# Side-chain replacements in an antibody Fv directed at a BamE domain-containing protein

The target was an outer membrane protein assembly factor BamE domain-containing protein from Gammaproteobacteria.

Target sequence: MNIYPKVGIDNIQLGMNRRQVTDILGEPLEINTEKGDVEWVYTQNLELSFQREDLYLLGVITIGCKSARLYSKRIIGCNEGELTNIFPFLSLEDDFEEFGKDYVSQEKELSVWVTDGNVTNVSIFPEYDSTGEIPIWPKLSTVQI

Starting Fv sequence: VH: EVKLLESGPGLVQPSQTLSLTCTVSGFGAYRITVSWVRQPPGKGLEWIAAIYYSGETEYNSALKSRLSINRDTSKSQVFLKMNSLQTEDTAIYFCTRKNLHGKLPYWGPGTMVTVSS VL: DIQMTQSPPSLSASLGDKVTITCQASQDIKNNLAWYQQKPGKAPRQLIRYASRLALGTPSRFSGSGSGRDFSFSISNVASEDIASYYCLQSSGEDTFGAGTKLEIK

Predicted complex (target, then binder):
């Protein structure tokens, strides 16, 4: 599985609607809701977020799959001590002590979660406009309309 | 580092207007939903209001006529106003938000508001 | 409006016990329920989301179950650091907390 910051993973792109996603991945294993926002859970620790205010367009992709690659390098299971050497665009954003740490790149709209000294998840987001409020969705292929 | 910080007047008199500020920092501080939650001393949690990253607002239906929530996105601040304060409005007021990837909500430390004549 | 009935209001447990707290919603909220822990003098902390999914970093001795209207939260092997108040939160409609459960250790 390849992670493309601000764009998506392999065949799944940020800005897809739920039907476009099911046409590619099939039905999710779990559907979770909170305040009308929707999260889909797939196998291999893949989570997709569709927020009501984005008209349920795919706004966050969270990846925990050990085979995942970011810029051709494995990232899930990466040791925290090597993380910023391998991915120099990441910096520590938050330390939640026993809950873990959040490393981010604002430029790449990327968040990397570290638990017990190892990367457990990567989340990708769309580019946002100059106010930081409105997603600039990547262009979808004609197949994905 | 503190990612949300509430500030307010501390002591206010009945019938006055409460004004609270939540200052948000960190990654994605512009595109967030912020909620206000209060807790009277020795009592439970009560959700009050939210402002969504789109600017849409939502209010506790029992309190709605006394509340307004707005924001200044250039300063990453959210403002809560509550009119016609009563002694029952005495509580710790928290602001809270999810980070963009939803892994853990951030909570401020809270600010105590005492409504007393 | 959705009402949340949380019980019991208080619990007393010994170290190593299993305890269970319940919340009942007045209508179907699917799995749109979270569990929060609040230690004295602190802000609440989310332990469980979507009824049964552990928040990141939540110890595995915590668990949640249920869907629809009836929900349970359990602590296996209760430890002294688990002294806190616990709240359910539904977000299917207007956010509504349960009344809370105060856990004490004997």
């Amino acid at each position: 599985m390849n992670i493309y910051p601000k764009v998506g993973i392999d065949n799944i792109q940020l800005g897809m609607n739920r039907r476009q996603v099911t046409d590619i991945l099939g039905e999710p294993l779990e559907i979770n809701t909170e305040k009308g926002d929707v999260e889909w859970v797939y196998t291999q620790n893949l989570e997709l977020s569709f927020q009501r205010e984005d008209l349920y367009l795919l706004g966050v992709i969270t990846i925990g799959c050990k085979s995942a690659r970011l810029y051709s390098k494995r990232i899930i299971g990466c040791n925290e001590g090597e993380l910023t050497n391998i991915f120099p665009f990441l910096s520590l954003e938050d330390d939640f002590e026993e809950f873990g740490k959040d490393y981010v790149s604002q430029e790449k709209e990327l968040s990397v979660w570290v638990t017990d000294g190892n990367v457990t998840n990567v989340s990708i987001f769309p580019e946002y406009d100059s106010t930081g409020e409105i997603p600039i969705w990547p262009k979808l292929s004609t197949v994905q309309i | 580092e503190v990612k949300l910080l509430e500030s307010g007047p501390g002591l206010v008199q009945p019938s006055q207007t409460l004004s609270l500020t939540c200052t948000v920092s960190g990654f994605g501080a512009y595109r967030i939903t912020v909620s206000w939650v209060r807790q009277p001393p020795g009592k439970g949690l009560e959700w009050i209001a939210a402002i969504y990253y789109s600017g849409e607002t939502e209010y506790n239906s029992a309190l709605k006529s006394r509340l307004s929530i707005n924001r200044d996105t250039s300063k990453s601040q959210v403002f809560l106003k509550m009119n016609s304060l009563q002694t029952e409005d005495t509580a710790i007021y928290f602001c809270t938000r999810k980070n963009l990837h939803g892994k853990l909500p951030y909570w401020g430390p809270g600010t105590m508001v005492t409504v007393s004549s | 409006d959705i009402q949340m009935t949380q019980s019991p209001p208080s619990l007393s447990a010994s170290l190593g016990d299993k305890v269970t707290i319940t919340c009942q919603a007045s209508q179907d909220i699917k799995n749109n329920l979270a569990w929060y822990q609040q230690k004295p003098g602190k802000a609440p902390r989310q332990l469980i989301r979507y009824a049964s999914r552990l928040a990141l970093g939540t110890p595995s001795r915590f668990s949640g179950s249920g869907s629809g209207r009836d929900f349970s939260f359990s602590i296996s092997n209760v430890a002294s650091e688990d002294i806190a108040s616990y709240y359910c939160l539904q977000s299917s409609g207007e956010d509504t907390f349960g009344a809370g459960t105060k856990l004490e250790i004997k």

The site consisted mostly of strands and was rich in acidic residues, including Glu34, Glu39, Asp54, Asp94 and Glu109. It also presented the basic Lys35 and the aromatic rings of Phe96, Phe99, Trp113 and Phe125. All structures and binding outcomes described here were computed, not measured.

Numbering is sequential along each chain. Antibody residues are marked heavy or light, and unmarked residues belong to the target. Each round modified the parent sequence, the best design up to that point.

## Round 1. Heavy Y106F

With heavy Y106F, the predicted association with the target seemed to hold. This CDR-H3 tyrosine had hydrogen-bonded to Asp94 and rested against both Asp94 and Phe96. Phenylalanine, lacking the hydroxyl, kept only the Phe96 contact, which suggested that the hydrogen bond contributed little. The parent sequence was retained.

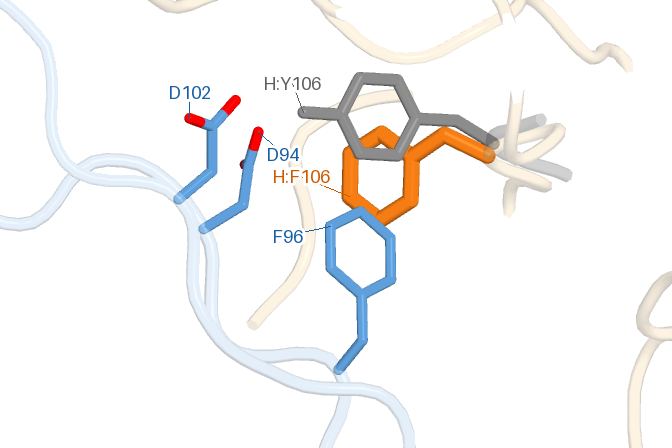
Heavy Y106F with Asp94, Phe96 and Asp102, showing the old side chain in gray, the new in orange and target residues in blue. In every panel, a dashed line is a polar contact in that particular model; a bond that most other predictions lack is treated as absent in the text.

## Round 2. Light G93D

Our model suggested that light G93D did not affect recognition of the target. The glycine backbone in CDR-L3 had hydrogen-bonded to Lys35, whereas aspartate scarcely reached that residue and formed no salt bridge despite its complementary charge. The replacement was not kept.

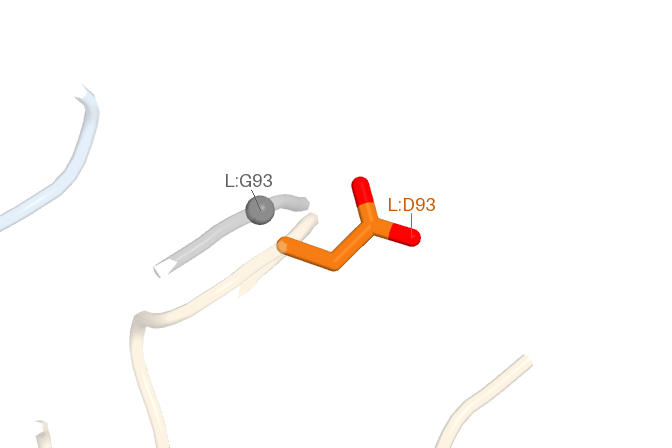
Light G93D, with no target residue near enough to be drawn.

## Round 3. Light L56V and G93S

Next to the parent sequence, the variant with light L56V and G93S was predicted to bind about equally well. In CDR-L2, the smaller valine preserved leucine's contact with Trp113. Serine, like aspartate before it, lost the backbone hydrogen bond to Lys35. Neither was carried forward.

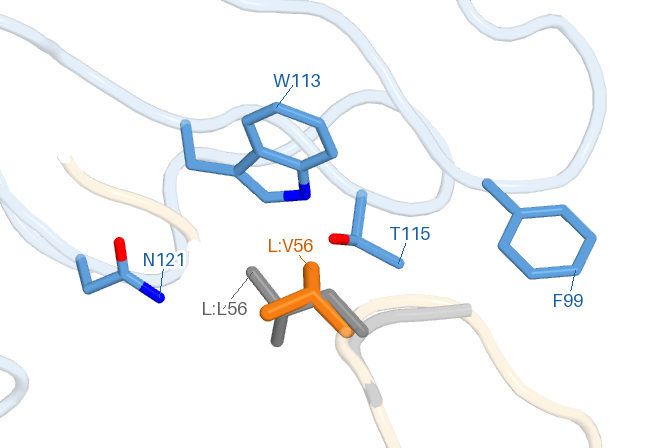
Light L56V with Phe99, Trp113, Thr115 and Asn121.

## Round 4. Heavy Y53K and H101L

With heavy Y53K and H101L, the modelled association appeared unchanged. In CDR-H2, lysine exchanged tyrosine's hydrogen bond to Asp54 for a salt bridge and added hydrogen bonds to Gln51 and Glu53. In CDR-H3, leucine stayed against Ser123 and Phe125 but lost histidine's contacts with Ser111 and Trp113. Gains and losses may have cancelled, and the parent sequence stood.

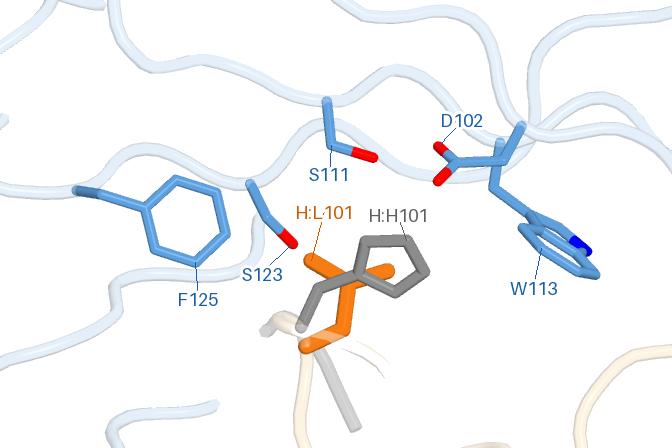
Heavy H101L with Ser111, Trp113, Ser123 and Phe125.

## Round 5. Heavy L104N and light L56D

Our model indicated that heavy L104N with light L56D left recognition much as it was. Heavy Leu104 had lain against Phe96 and Trp113, while the polar asparagine only grazed Trp113. Light Asp56 kept its Trp113 contact, and light Arg49 gained a salt bridge to Glu39, possibly offsetting the lost packing. The pair was not adopted.

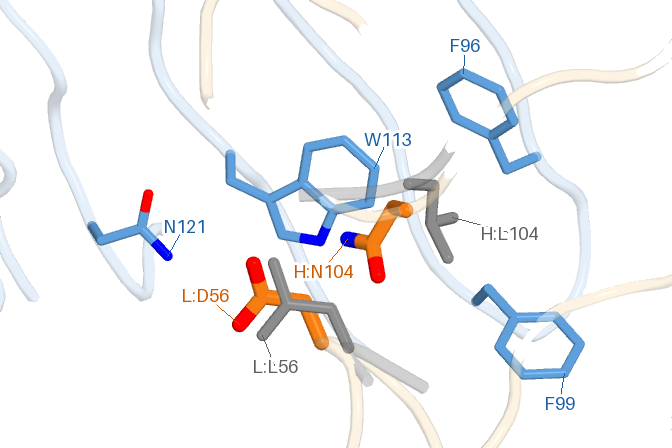
Light L56D and heavy L104N with Phe96, Phe99, Trp113 and Asn121.

## Round 6. Heavy K103L and light L56M

Compared with the parent sequence, the variant with heavy K103L and light L56M was expected to bind similarly. Heavy position 103 made only marginal contact, with Thr62 as lysine and Glu47 as leucine. Light Met56 met Trp113, as the earlier residues there had. The parent sequence was retained.

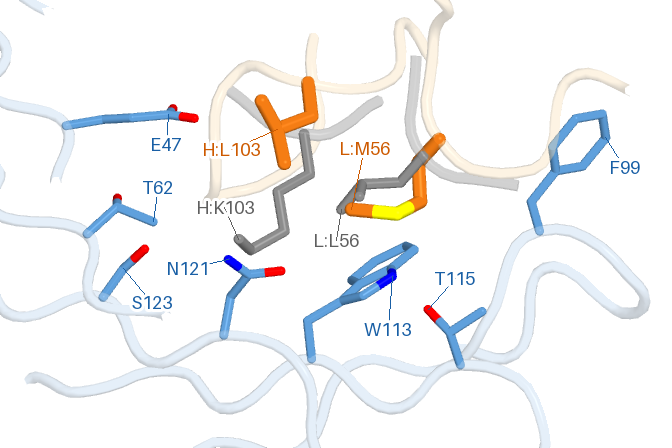
Light L56M and heavy K103L with target residues including Glu47, Thr62 and Trp113.

## Round 7. Heavy Y30K and H101N

With heavy Y30K and H101N, the predicted association seemed to improve. In CDR-H1, tyrosine had contacted only Gly132; lysine kept that contact, lay along Tyr128 and formed a salt bridge with Glu109. Heavy Asn101 retained only Phe125 among histidine's partners. Elsewhere, heavy Arg31 gained a backbone hydrogen bond to Gly132, and light Arg49 paired with Glu39. Added positive charge plausibly suited this acidic surface, although neither replacement was tested alone. Both entered the parent sequence.

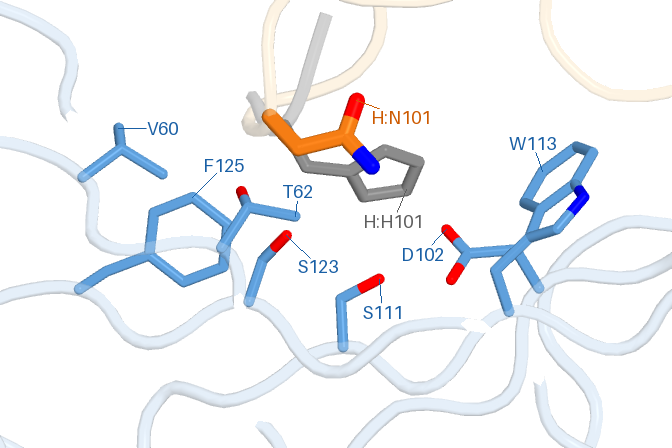
Heavy H101N with target residues including Ser111, Trp113, Ser123 and Phe125.

## Round 8. Heavy Y52F, light N32G and light L56F

Our model suggested that heavy Y52F with light N32G and L56F made little difference to recognition. The ring at heavy position 52 exchanged Glu53 for Lys35 as its partner. Light Gly32 lost asparagine's hydrogen bond to the Thr33 backbone, while the larger light Phe56 reached Asn121 as well as Trp113. None was kept.

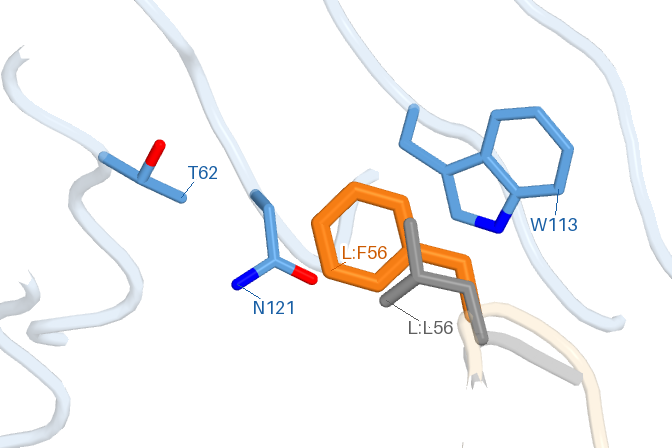
Light L56F with Thr62, Trp113 and Asn121.

## Round 9. Heavy Y53F

Next to the parent sequence, the heavy Y53F variant was predicted to bind better. Phenylalanine remained against Glu53 but gave up tyrosine's hydrogen bonds to the side chain and backbone of Asp54. No new contact appeared, so the contacts did not explain the gain. The replacement was carried forward.

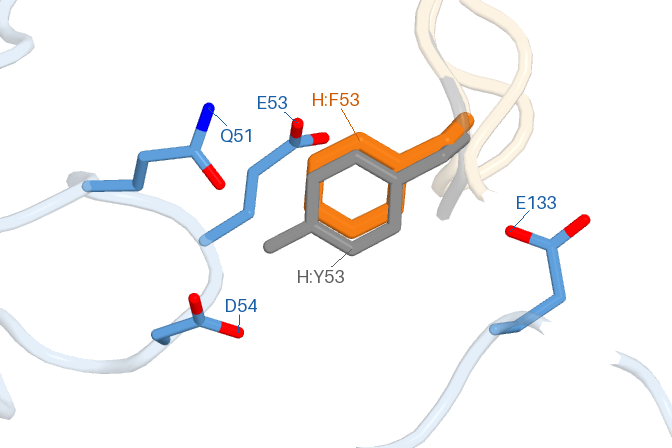
Heavy Y53F with Gln51, Glu53, Asp54 and Glu133.

## Round 10. Heavy R31L

With heavy R31L, the modelled association seemed to deteriorate sharply. This CDR-H1 arginine had formed a salt bridge with Asp54, hydrogen-bonded to Gln51 and the backbones of Gly132 and Glu133, and leaned on Tyr128. Leucine merely brushed Glu133, and the neighbouring salt bridge from heavy Lys30 to Glu109 also disappeared. A shorter, nonpolar side chain presumably could not sustain this network. The arginine was retained.

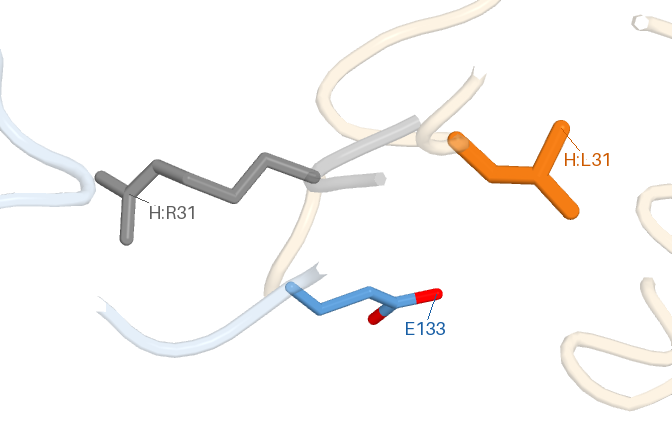
Heavy R31L with Glu133, the old binder superimposed on the new pose.

## Round 11. Heavy L104N and P105E

Our model suggested that heavy L104N with P105E enhanced recognition. Asparagine kept leucine's contact with Trp113 but released Phe96, which light Arg45 now contacted while losing its salt bridge to Glu98. Neither proline nor glutamate at heavy position 105 steadily touched the target. Removing proline may have let CDR-H3 settle differently, but heavy L104N had a different partner and parent in round 5, so neither replacement could be credited alone. Both were adopted.

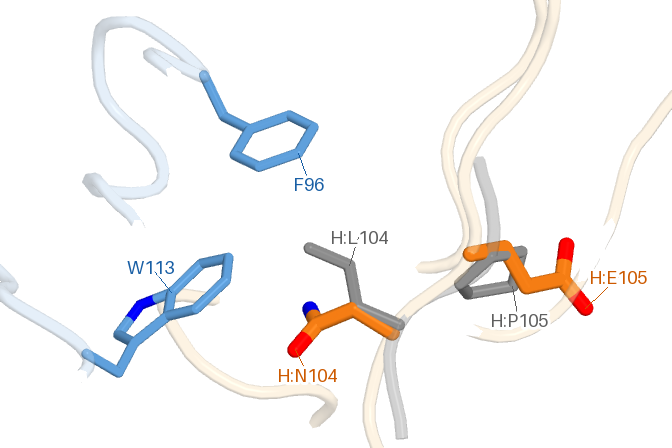
Heavy L104N and P105E with Phe96 and Trp113.

## Round 12. Heavy Y106F

Against the updated parent sequence, the heavy Y106F variant was computed to bind about equally well. Hydrogen bonds to Asp94 and Asp102 vanished, while the ring stayed against Asp94 and Phe96. As in round 1, the hydroxyl appeared dispensable, and the parent sequence stood.

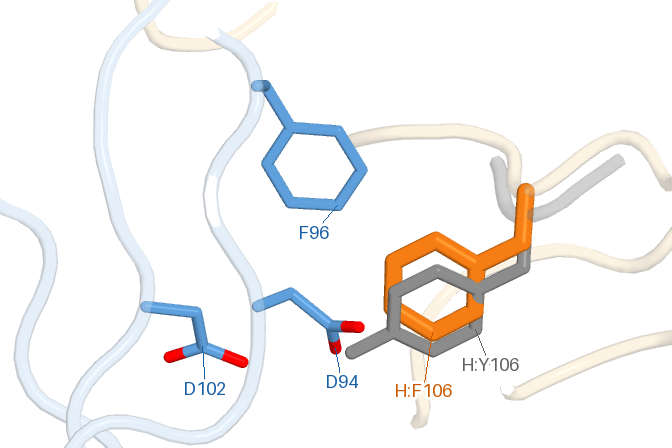
Heavy Y106F with Asp94, Phe96 and Asp102.

## Round 13. Heavy S54T, light S91T and light D95N

With heavy S54T and light S91T and D95N, the predicted association appeared to strengthen. Heavy Thr54, larger by a methyl group, sat against Glu53, which serine had hardly reached. Light Thr91 preserved serine's hydrogen bond and packing with Glu34, and light Asn95 turned the salt bridge to Lys35 into a hydrogen bond. Closer packing or less negative charge near an acidic target could have helped, but these effects were not separated. All three entered the parent sequence.

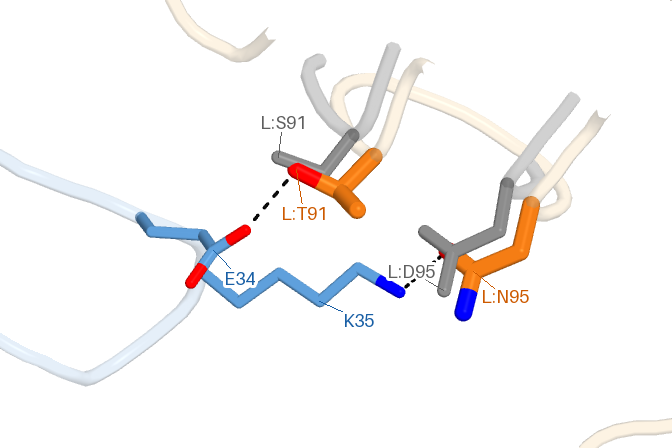
Light S91T and D95N with Glu34 and Lys35.

## Round 14. Heavy G26D and light N32R

Our model indicated that heavy G26D with light N32R did not appreciably alter recognition. Where glycine had made little contact, heavy Asp26 placed a like charge near Glu93. In CDR-L1, arginine hydrogen-bonded to the side chain and backbone of Thr33, which asparagine had only skimmed in this parent. Repulsion may have offset the new bonds, and neither replacement was kept.

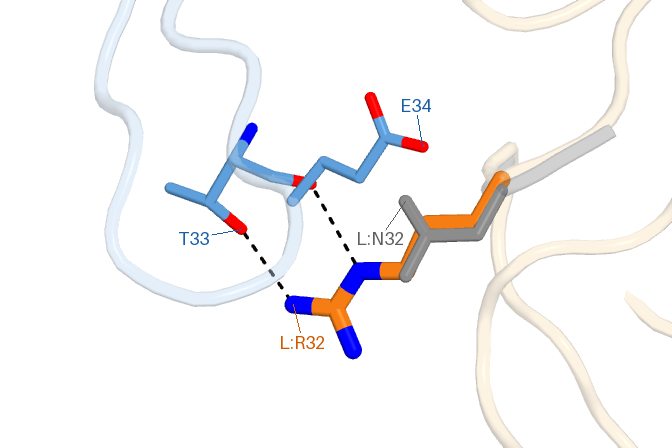
Light N32R with Thr33 and Glu34.

## The final design and the preferences of the site

The best design emerged from round 13 and was predicted to bind far better than the starting Fv. It carried heavy Y30K, Y53F, S54T, H101N, L104N and P105E, with light S91T and D95N.

Final sequence: VH: EVKLLESGPGLVQPSQTLSLTCTVSGFGAKRITVSWVRQPPGKGLEWIAAIYFTGETEYNSALKSRLSINRDTSKSQVFLKMNSLQTEDTAIYFCTRKNLNGKNEYWGPGTMVTVSS VL: DIQMTQSPPSLSASLGDKVTITCQASQDIKNNLAWYQQKPGKAPRQLIRYASRLALGTPSRFSGSGSGRDFSFSISNVASEDIASYYCLQTSGENTFGAGTKLEIK

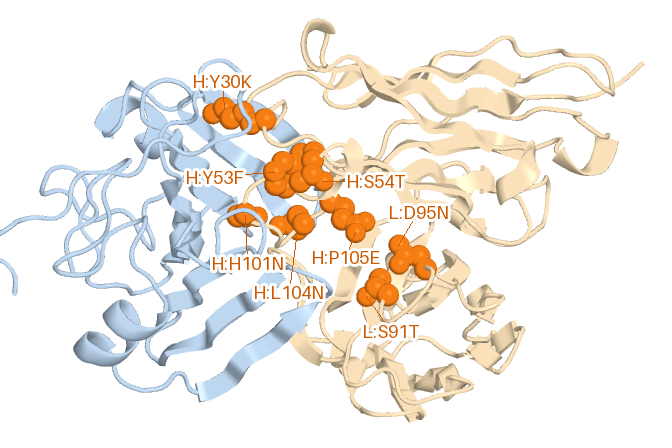
The final complex, with the target in pale blue, the binder in pale orange and side chains that differ from the start as orange spheres.

The predictions favored basic side chains placed to reach the target's carboxylates. Heavy Arg31 at Asp54 had the clearest support, accompanied by heavy Lys30 at Glu109. Heavy Lys98 and Lys103 and light Arg49 and Arg53 supplied further salt bridges, though their individual worth was not established. The target's aromatic rings were covered by residues including heavy Phe27, Leu100 and Tyr106, the last interchangeable with phenylalanine.

Phenylalanine was preferred to tyrosine at heavy position 53. The other retained replacements, including threonine at heavy 54 and asparagine at heavy 101, heavy 104 and light 95, were favored only in combination. Light positions 56 and 93 tolerated variation without evident benefit, and extra hydrogen bonds or positive charge did not guarantee a gain. Above all, the predictions argued against exchanging the long, charged heavy Arg31 for a hydrophobic residue such as leucine.